# Nanobody substitutions against shikimate kinase

Target, shikimate kinase from Bacteroidia bacterium: MRIYLIGYMGAGKSVLGRELALKMGFDFIDLDQMVELQKNQTISSIFETHGEATFREFEKEALLQTANLENTIISTGGGAPCFSDNINWMNENGLTVFLKVSLGKLFHRLTLSKKDRPLIKDKPDLDLMEFMIENLIQREEYYSKAKLVCEDDNLTSEMLFSIIQKETDYSK

Starting nanobody, numbered sequentially rather than by an antibody scheme: EVQLVESGGGLVQAGGSLGLSCSASGLFISTSRMGWYRQAPGKQREFVARIGILGSIKYADTVKGRFTISRDNAKNTVYLQMNSLKPEDTAVYYCSSLTSLFLEYWGQGTLVTVSS

Predicted starting complex, target first:
Amino acid sequence: MRIYLIGYMGAGKSVLGRELALKMGFDFIDLDQMVELQKNQTISSIFETHGEATFREFEKEALLQTANLENTIISTGGGAPCFSDNINWMNENGLTVFLKVSLGKLFHRLTLSKKDRPLIKDKPDLDLMEFMIENLIQREEYYSKAKLVCEDDNLTSEMLFSIIQKETDYSK
Amino acid sequence: EVQLVESGGGLVQAGGSLGLSCSASGLFISTSRMGWYRQAPGKQREFVARIGILGSIKYADTVKGRFTISRDNAKNTVYLQMNSLKPEDTAVYYCSSLTSLFLEYWGQGTLVTVSS
């Protein structure tokens, strides 16, 4: 079984994904880290030096390679479902789970990490919120195509595991 | 390589009009917020206008009603139409992009000089 976690930046895909993998006895893969390892570059460096189109090609290549994995939780970058028919491919090749977190919580998490994202650290908070709203509206079309939608700001790995067990009749 | 290239700057008389363009390469403006900033000699860079991913528009109060931002996603180009120009509008005008990866890019700027 393959599980794809999708959602906006700050939705907790990697943290919940690792915890869920541990509970299920599954492997965990972060798709962005997979791209970075394969290209020996950070995502931002790939984007800056090769451009957005090339980054999306590398992202798709990495995604398609996950078809060879079993019993694996894959955390995807926030844009991955939105390009190259990727959401439909993920739906055909695994269980998609949209971690739907409120805008307020996403904004809070992103502002706490501004120190680690120097390109956004000096922007006014209201200006950033407006950008996030438009970005999320544009992406909602793709995220809502997930097989499972988990809308809970306080979602735990225990709760997510219970939801997945019910949907798939999975028992470990 | 990601690049933003401004063009259309020059000398214009007060009350005149000028159109700027910003050609983007290496990024998709259709998934970015695009903007214009300006820097007069001896002053800090200041906001002029922006256009969001879904077409939301904001102007600085000092240019509202005189300037119009627009974009053409097919040409990957952003425009700033400047009407009723004043000597106070004299500055280097910079194009900016904020991508959905939260990466920010700037052009090299184009000089606009408004003579009285």

All structures and binding effects here are predictions from modelled interfaces, not measurements.

## Step 1: F102W

What happens to binding when the binder carries F102W?

Result: Binding is predicted to improve, and this becomes the working design. In CDR3, F102 sits among the target's Y8, M9, L110, I120, L128, F131 and M132. Tryptophan gives up I120 but keeps most of this hydrophobic packing and hydrogen-bonds to Y8. The pocket seems to suit a large ring that also offers a polar NH.

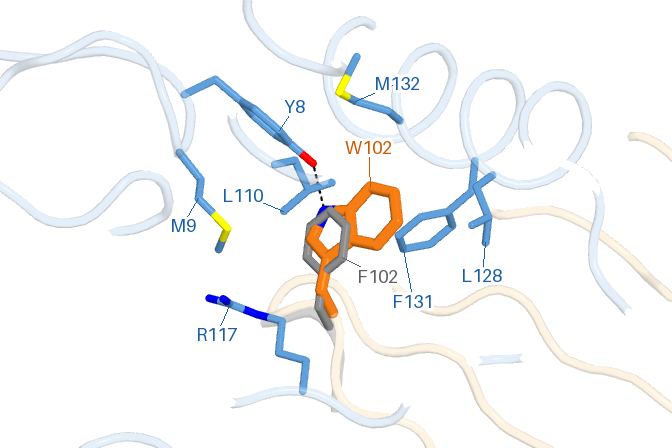
F102W with target Y8, M9, L110, L128, F131 and M132, the old side chain in gray, the new one in orange and target residues in blue. Dashes in these pictures mark polar contacts in a single prediction; a bond that most other predictions lack is treated as absent in the text.

## Step 2: R33F/S100T

Is R33F/S100T a good or a bad idea for binding?

Result: A bad idea, as predicted affinity drops. In CDR1, phenylalanine lies against the target's E130, F131 and E134 but loses arginine's hydrogen bond to the D127 backbone. In CDR3, threonine makes only glancing contact, as serine does. The backbones of binder F28 and S30 also lose hydrogen bonds, so the new packing may come at the expense of CDR1's fit.

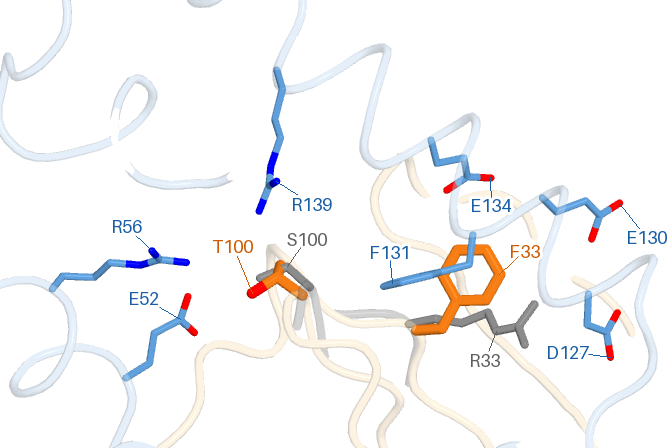
R33F/S100T with target E52, R56, D127, E130, F131, E134 and R139.

## Step 3: L54R

Which binds more tightly, the L54R variant or the working design?

Result: The working design, by prediction. Either side chain at this CDR2 position rests on the target's E134 and I137, but the backbone hydrogen bond to E134 disappears with arginine. No salt bridge replaces it, which suggests that a nearby acid is not enough to make a positive charge useful.

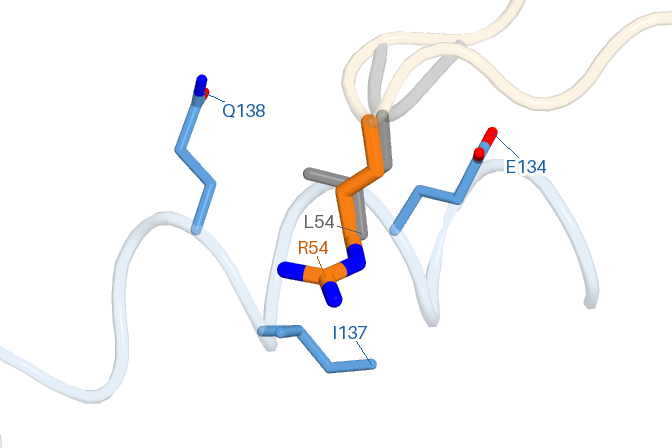
L54R with target E134, I137 and Q138.

## Step 4: F28N/I53W/L54N

Does F28N/I53W/L54N favour or disfavour binding?

Result: It strongly disfavours predicted binding. In CDR1, N28 gives up phenylalanine's packing on the target's E52 and A53, along with a backbone hydrogen bond. In CDR2, N54 loses target I137 and the backbone bond to E134, while W53 keeps isoleucine's partners and adds a hydrogen bond to Q138. Lost nonpolar contact is a plausible cause, though the three effects cannot be separated.

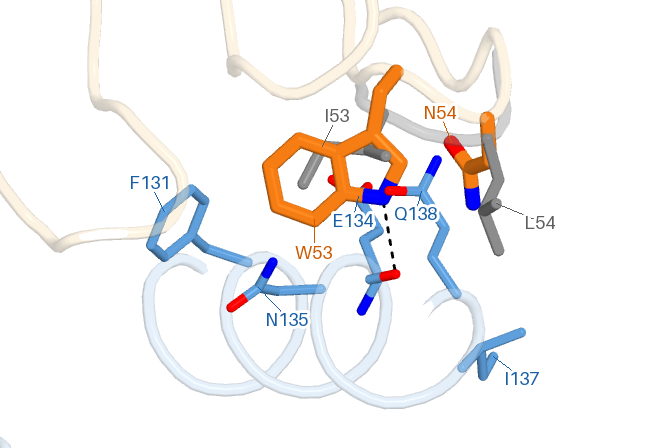
I53W/L54N with target F131, E134, N135, I137 and Q138.

## Step 5: G52V/S56L

Does the G52V/S56L variant hold the target more tightly?

Result: Seemingly not; its modelled grip loosens greatly. Valine reaches the target's E134, which glycine only grazes, but leucine cannot make serine's hydrogen bond to that acid. Binder L54 loses its backbone bond to E134 too. Stripping the polar partners from this carboxylate may be what costs CDR2.

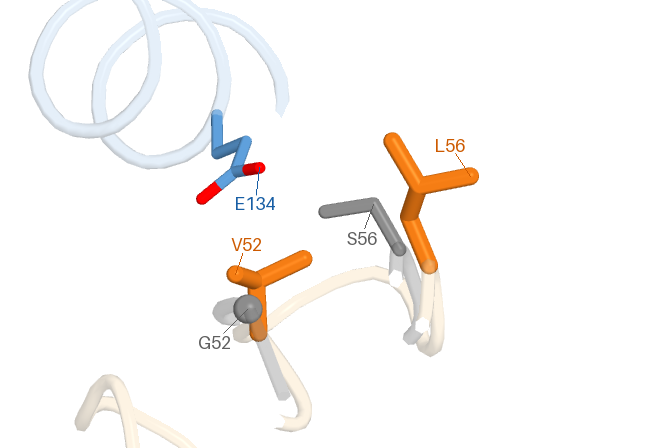
G52V/S56L with target E134.

## Step 6: G52L/L98H/L103Y

Would G52L/L98H/L103Y change how the binder holds the target?

Result: Yes, predicted binding is far weaker. The variant cannot be placed reliably, so its new contacts are unknown. In the working design, G52 in CDR2 skims the target's E134, while in CDR3 L98 meets F131 and L103 meets S44 and F47. More polar rings may fit those leucine sites poorly, but no single substitution can be blamed.

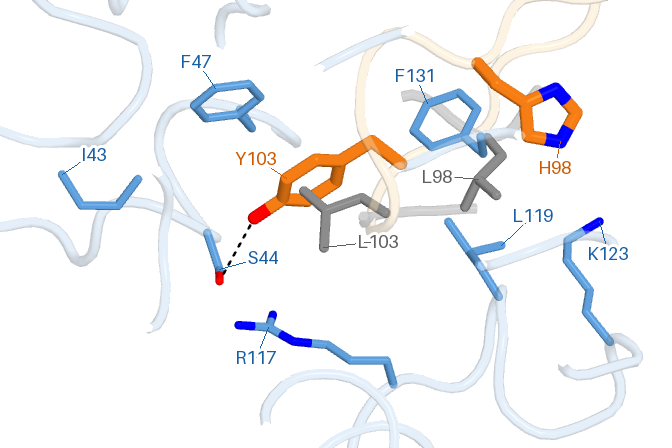
L98H/L103Y with target S44, F47, K123 and F131.

## Step 7: R50I/Y105A

How does binding respond to R50I/Y105A?

Result: It is expected to deteriorate. R50 in CDR2 forms salt bridges with the target's D127 and E130, and Y105 in CDR3 lies against target F47. Neither replacement keeps a steady contact. Removing both charge pairing and aromatic packing apparently outweighs the contacts gained elsewhere in CDR3.

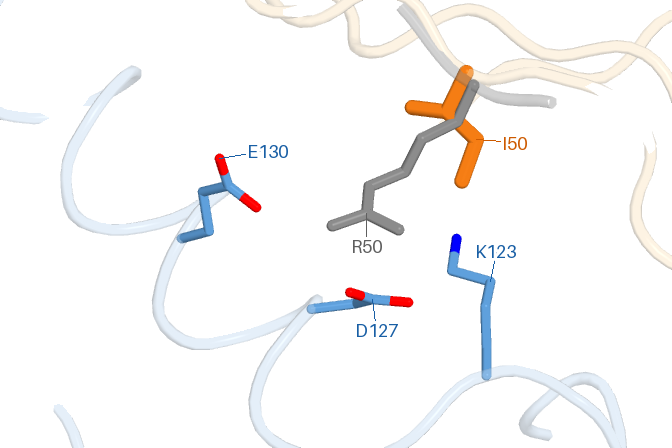
R50I with target K123, D127 and E130.

## Step 8: F28L/R33K/I53H

Is F28L/R33K/I53H a good move for binding?

Result: No, predicted affinity falls sharply. The substitutions alter F28 against the target's E52 and A53, R33 against D127 and F131, and I53 against F131, E134, N135 and Q138. The first two look conservative, yet together the three leave no dependable binding pose, and so no contacts to explain the loss.

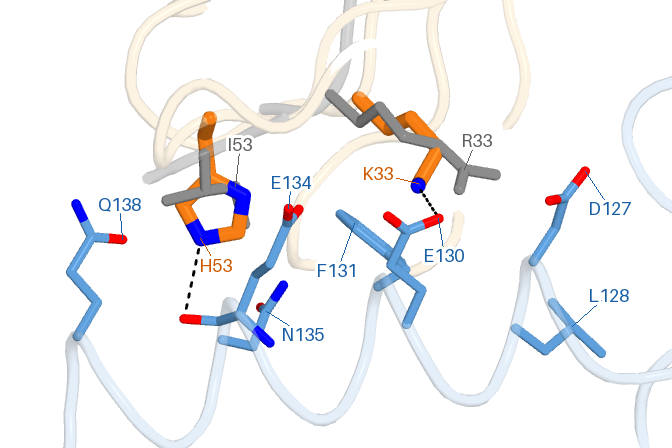
R33K/I53H with target D127, F131, E134, N135 and Q138.

## Step 9: R33Q/W102F

Between R33Q/W102F and the working design, which binds more tightly?

Result: The working design is predicted to. Glutamine stays on the target's F131 and removes a positive charge from beside K123, but loses the bond to the D127 backbone. Phenylalanine regains target I120 while losing L128 and the hydrogen bond to Y8. Since this reverses step 1, W102F probably accounts for at least part of the decline.

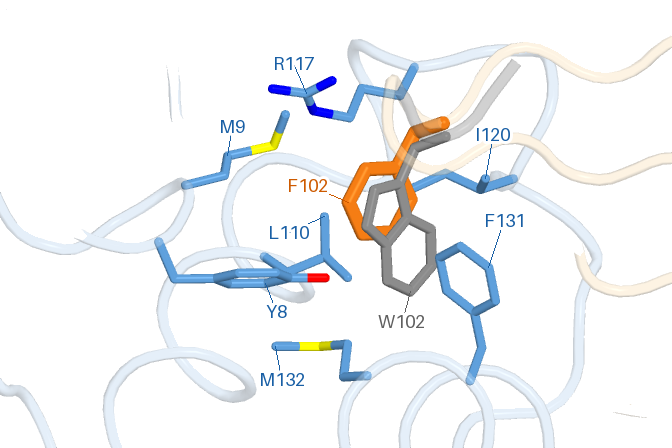
W102F with target Y8, M9, L110, I120, F131 and M132.

## Step 10: R50N/L101F

Does R50N/L101F work for or against binding?

Result: Against it, in the prediction. In CDR3, phenylalanine extends leucine's contact with the target's F47 to F55 and R56. Asparagine, however, is short and neutral, and forfeits the salt bridges to target D127 and E130. Binder K58 picks up E130, seemingly without making up the difference. As in step 7, losing R50 accompanies a worse outcome.

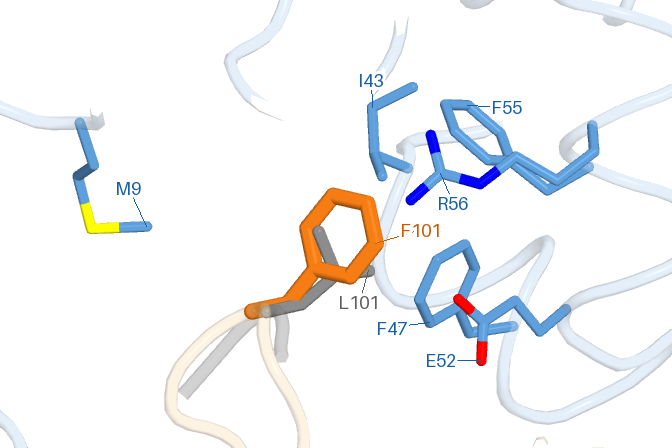
R50N/L101F, showing L101F with target F47, F55 and R56.

## Step 11: G55H

Does G55H tighten the binder's hold?

Result: Seemingly not; the predicted grip stays similar, and the working design keeps glycine. Both residues at this CDR2 position only brush the target's E134, so the added ring probably has little to engage.

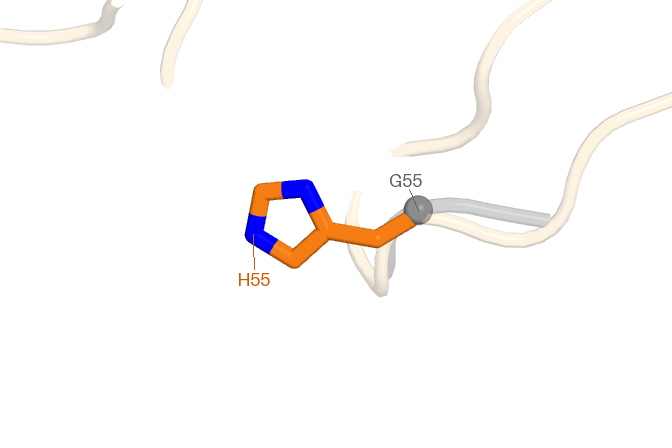
G55H, with no target residue near enough to be drawn.

## Step 12: L27W/T31R/W102M

Would L27W/T31R/W102M make any difference to binding?

Result: Yes, the binder is expected to bind more weakly. In CDR1, W27 adds the target's E52 to the existing F47 contact. R31 forms a salt bridge with E52 and meets F83, where threonine has little contact, but binder F28 loses its packing. M102 loses target L110, M132 and the bond to Y8. A poorly filled pocket and a displaced F28 may outweigh the gains.

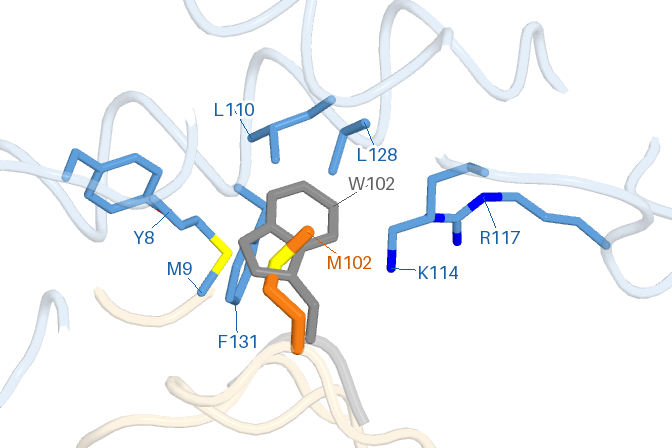
W102M with target Y8, M9, L110, L128 and F131.

## Step 13: R33M/G52L

What becomes of binding with R33M/G52L?

Result: It is predicted to improve, and the pair joins W102 in the working design. Methionine packs against the target's K123, D127 and F131, trading arginine's hydrogen bond for relief from the like charge of K123. Leucine covers target E130, F131 and E134, where glycine offers almost nothing. Better nonpolar coverage around F131 seems to outweigh several lost hydrogen bonds.

Neither substitution earns the credit alone. G52L also appears in step 6, and R33F and R33Q remove the same charge in weaker variants, so the accompanying changes appear to matter.

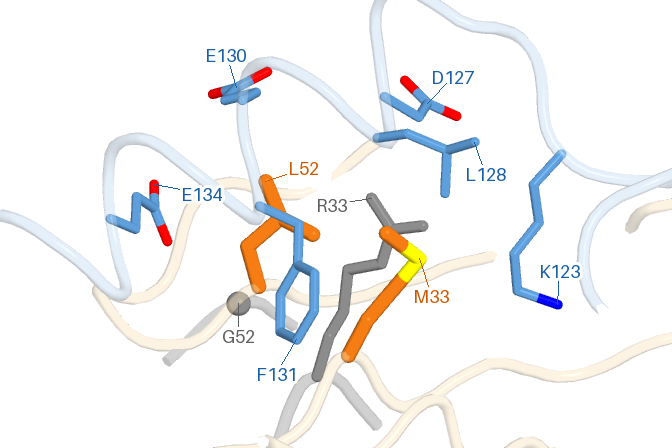
R33M/G52L with target K123, D127, E130, F131 and E134.

## Step 14: I53L/S56T/S100D

Is I53L/S56T/S100D a good or a bad idea?

Result: A good idea, as computed affinity rises, and all three enter the working design. L53 keeps isoleucine's contacts. T56 hydrogen-bonds to the target's E134, whereas serine now bonds to E130. D100 trades serine's hydrogen bond to target E52 for salt bridges with R56 and R139, despite lying near E52's like charge. That pairing is a likely contributor, though it is not tested alone.

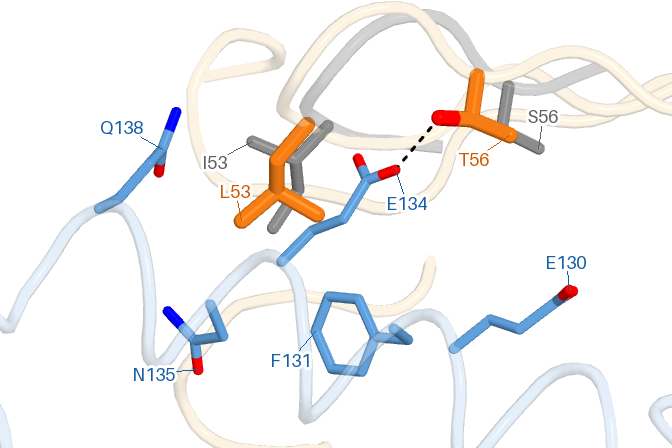
I53L/S56T with target E130, F131, E134, N135 and Q138.

## Step 15: L52A/L98G

Which holds the target more tightly, L52A/L98G or the working design?

Result: The working design, by a wide predicted margin. L52 covers the target's E130, F131 and E134, and L98 contacts I120, K123 and F131. With both trimmed, no trustworthy pose emerges. The loss of packing around F131 is a reasonable explanation, and glycine may also loosen CDR3.

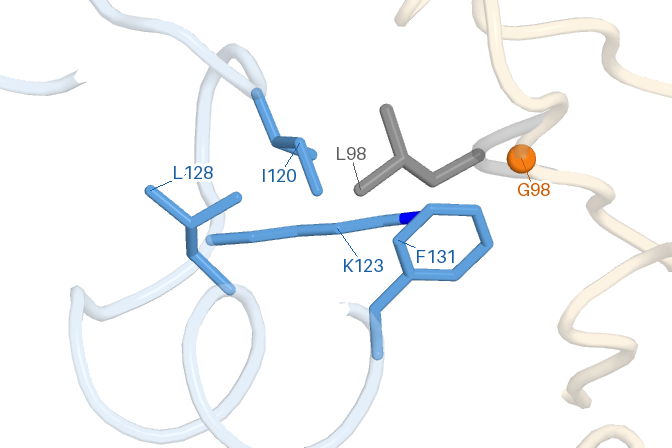
L98G with target I120, K123, L128 and F131.

## The resulting design

The best design comes from step 14 and carries R33M/G52L/I53L/S56T/S100D/F102W. It is predicted to bind far better than the starting nanobody, with a confidently modelled interface.

Final sequence: EVQLVESGGGLVQAGGSLGLSCSASGLFISTSMMGWYRQAPGKQREFVARILLLGTIKYADTVKGRFTISRDNAKNTVYLQMNSLKPEDTAVYYCSSLTDLWLEYWGQGTLVTVSS

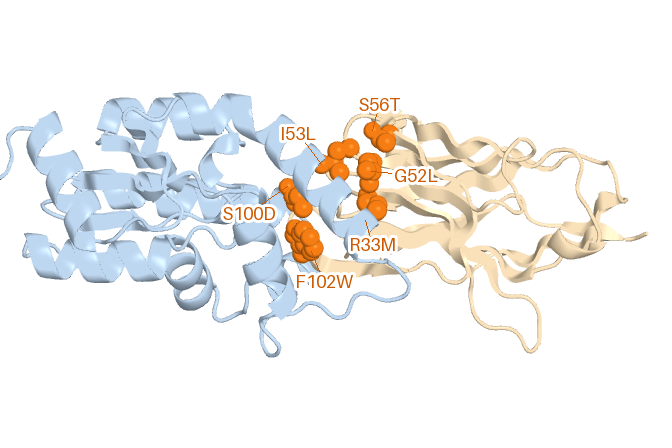
The whole final complex, with the target in pale blue, the binder in pale orange and side chains that differ from the start as orange spheres.

## What this target wants from a binder

The predictions favour hydrophobic coverage of the target's F131 and its surroundings. The clearest single preference is tryptophan at binder position 102, which fills the pocket and hydrogen-bonds to target Y8. Binder M33, L52, L53 and L98 also gather on F131, and L54 reaches target I137. A second patch, around target F47, takes the binder's L27, L101, L103 and Y105, with F28 nearby on target E52 and A53.

Around these patches, the predictions favour matched polar groups: arginine at binder position 50 for target D127 and E130, aspartate at 100 for target R56 and R139, and a small hydroxyl side chain at 56 for target E134. Binder position 55 tolerates histidine without apparent benefit.

The predictions argue against arginine at binder position 54 and against shrinking W102. Replacing F28, R50 or L98, or removing the hydroxyl at 56, also looks risky, although each of those changes is seen only alongside other substitutions.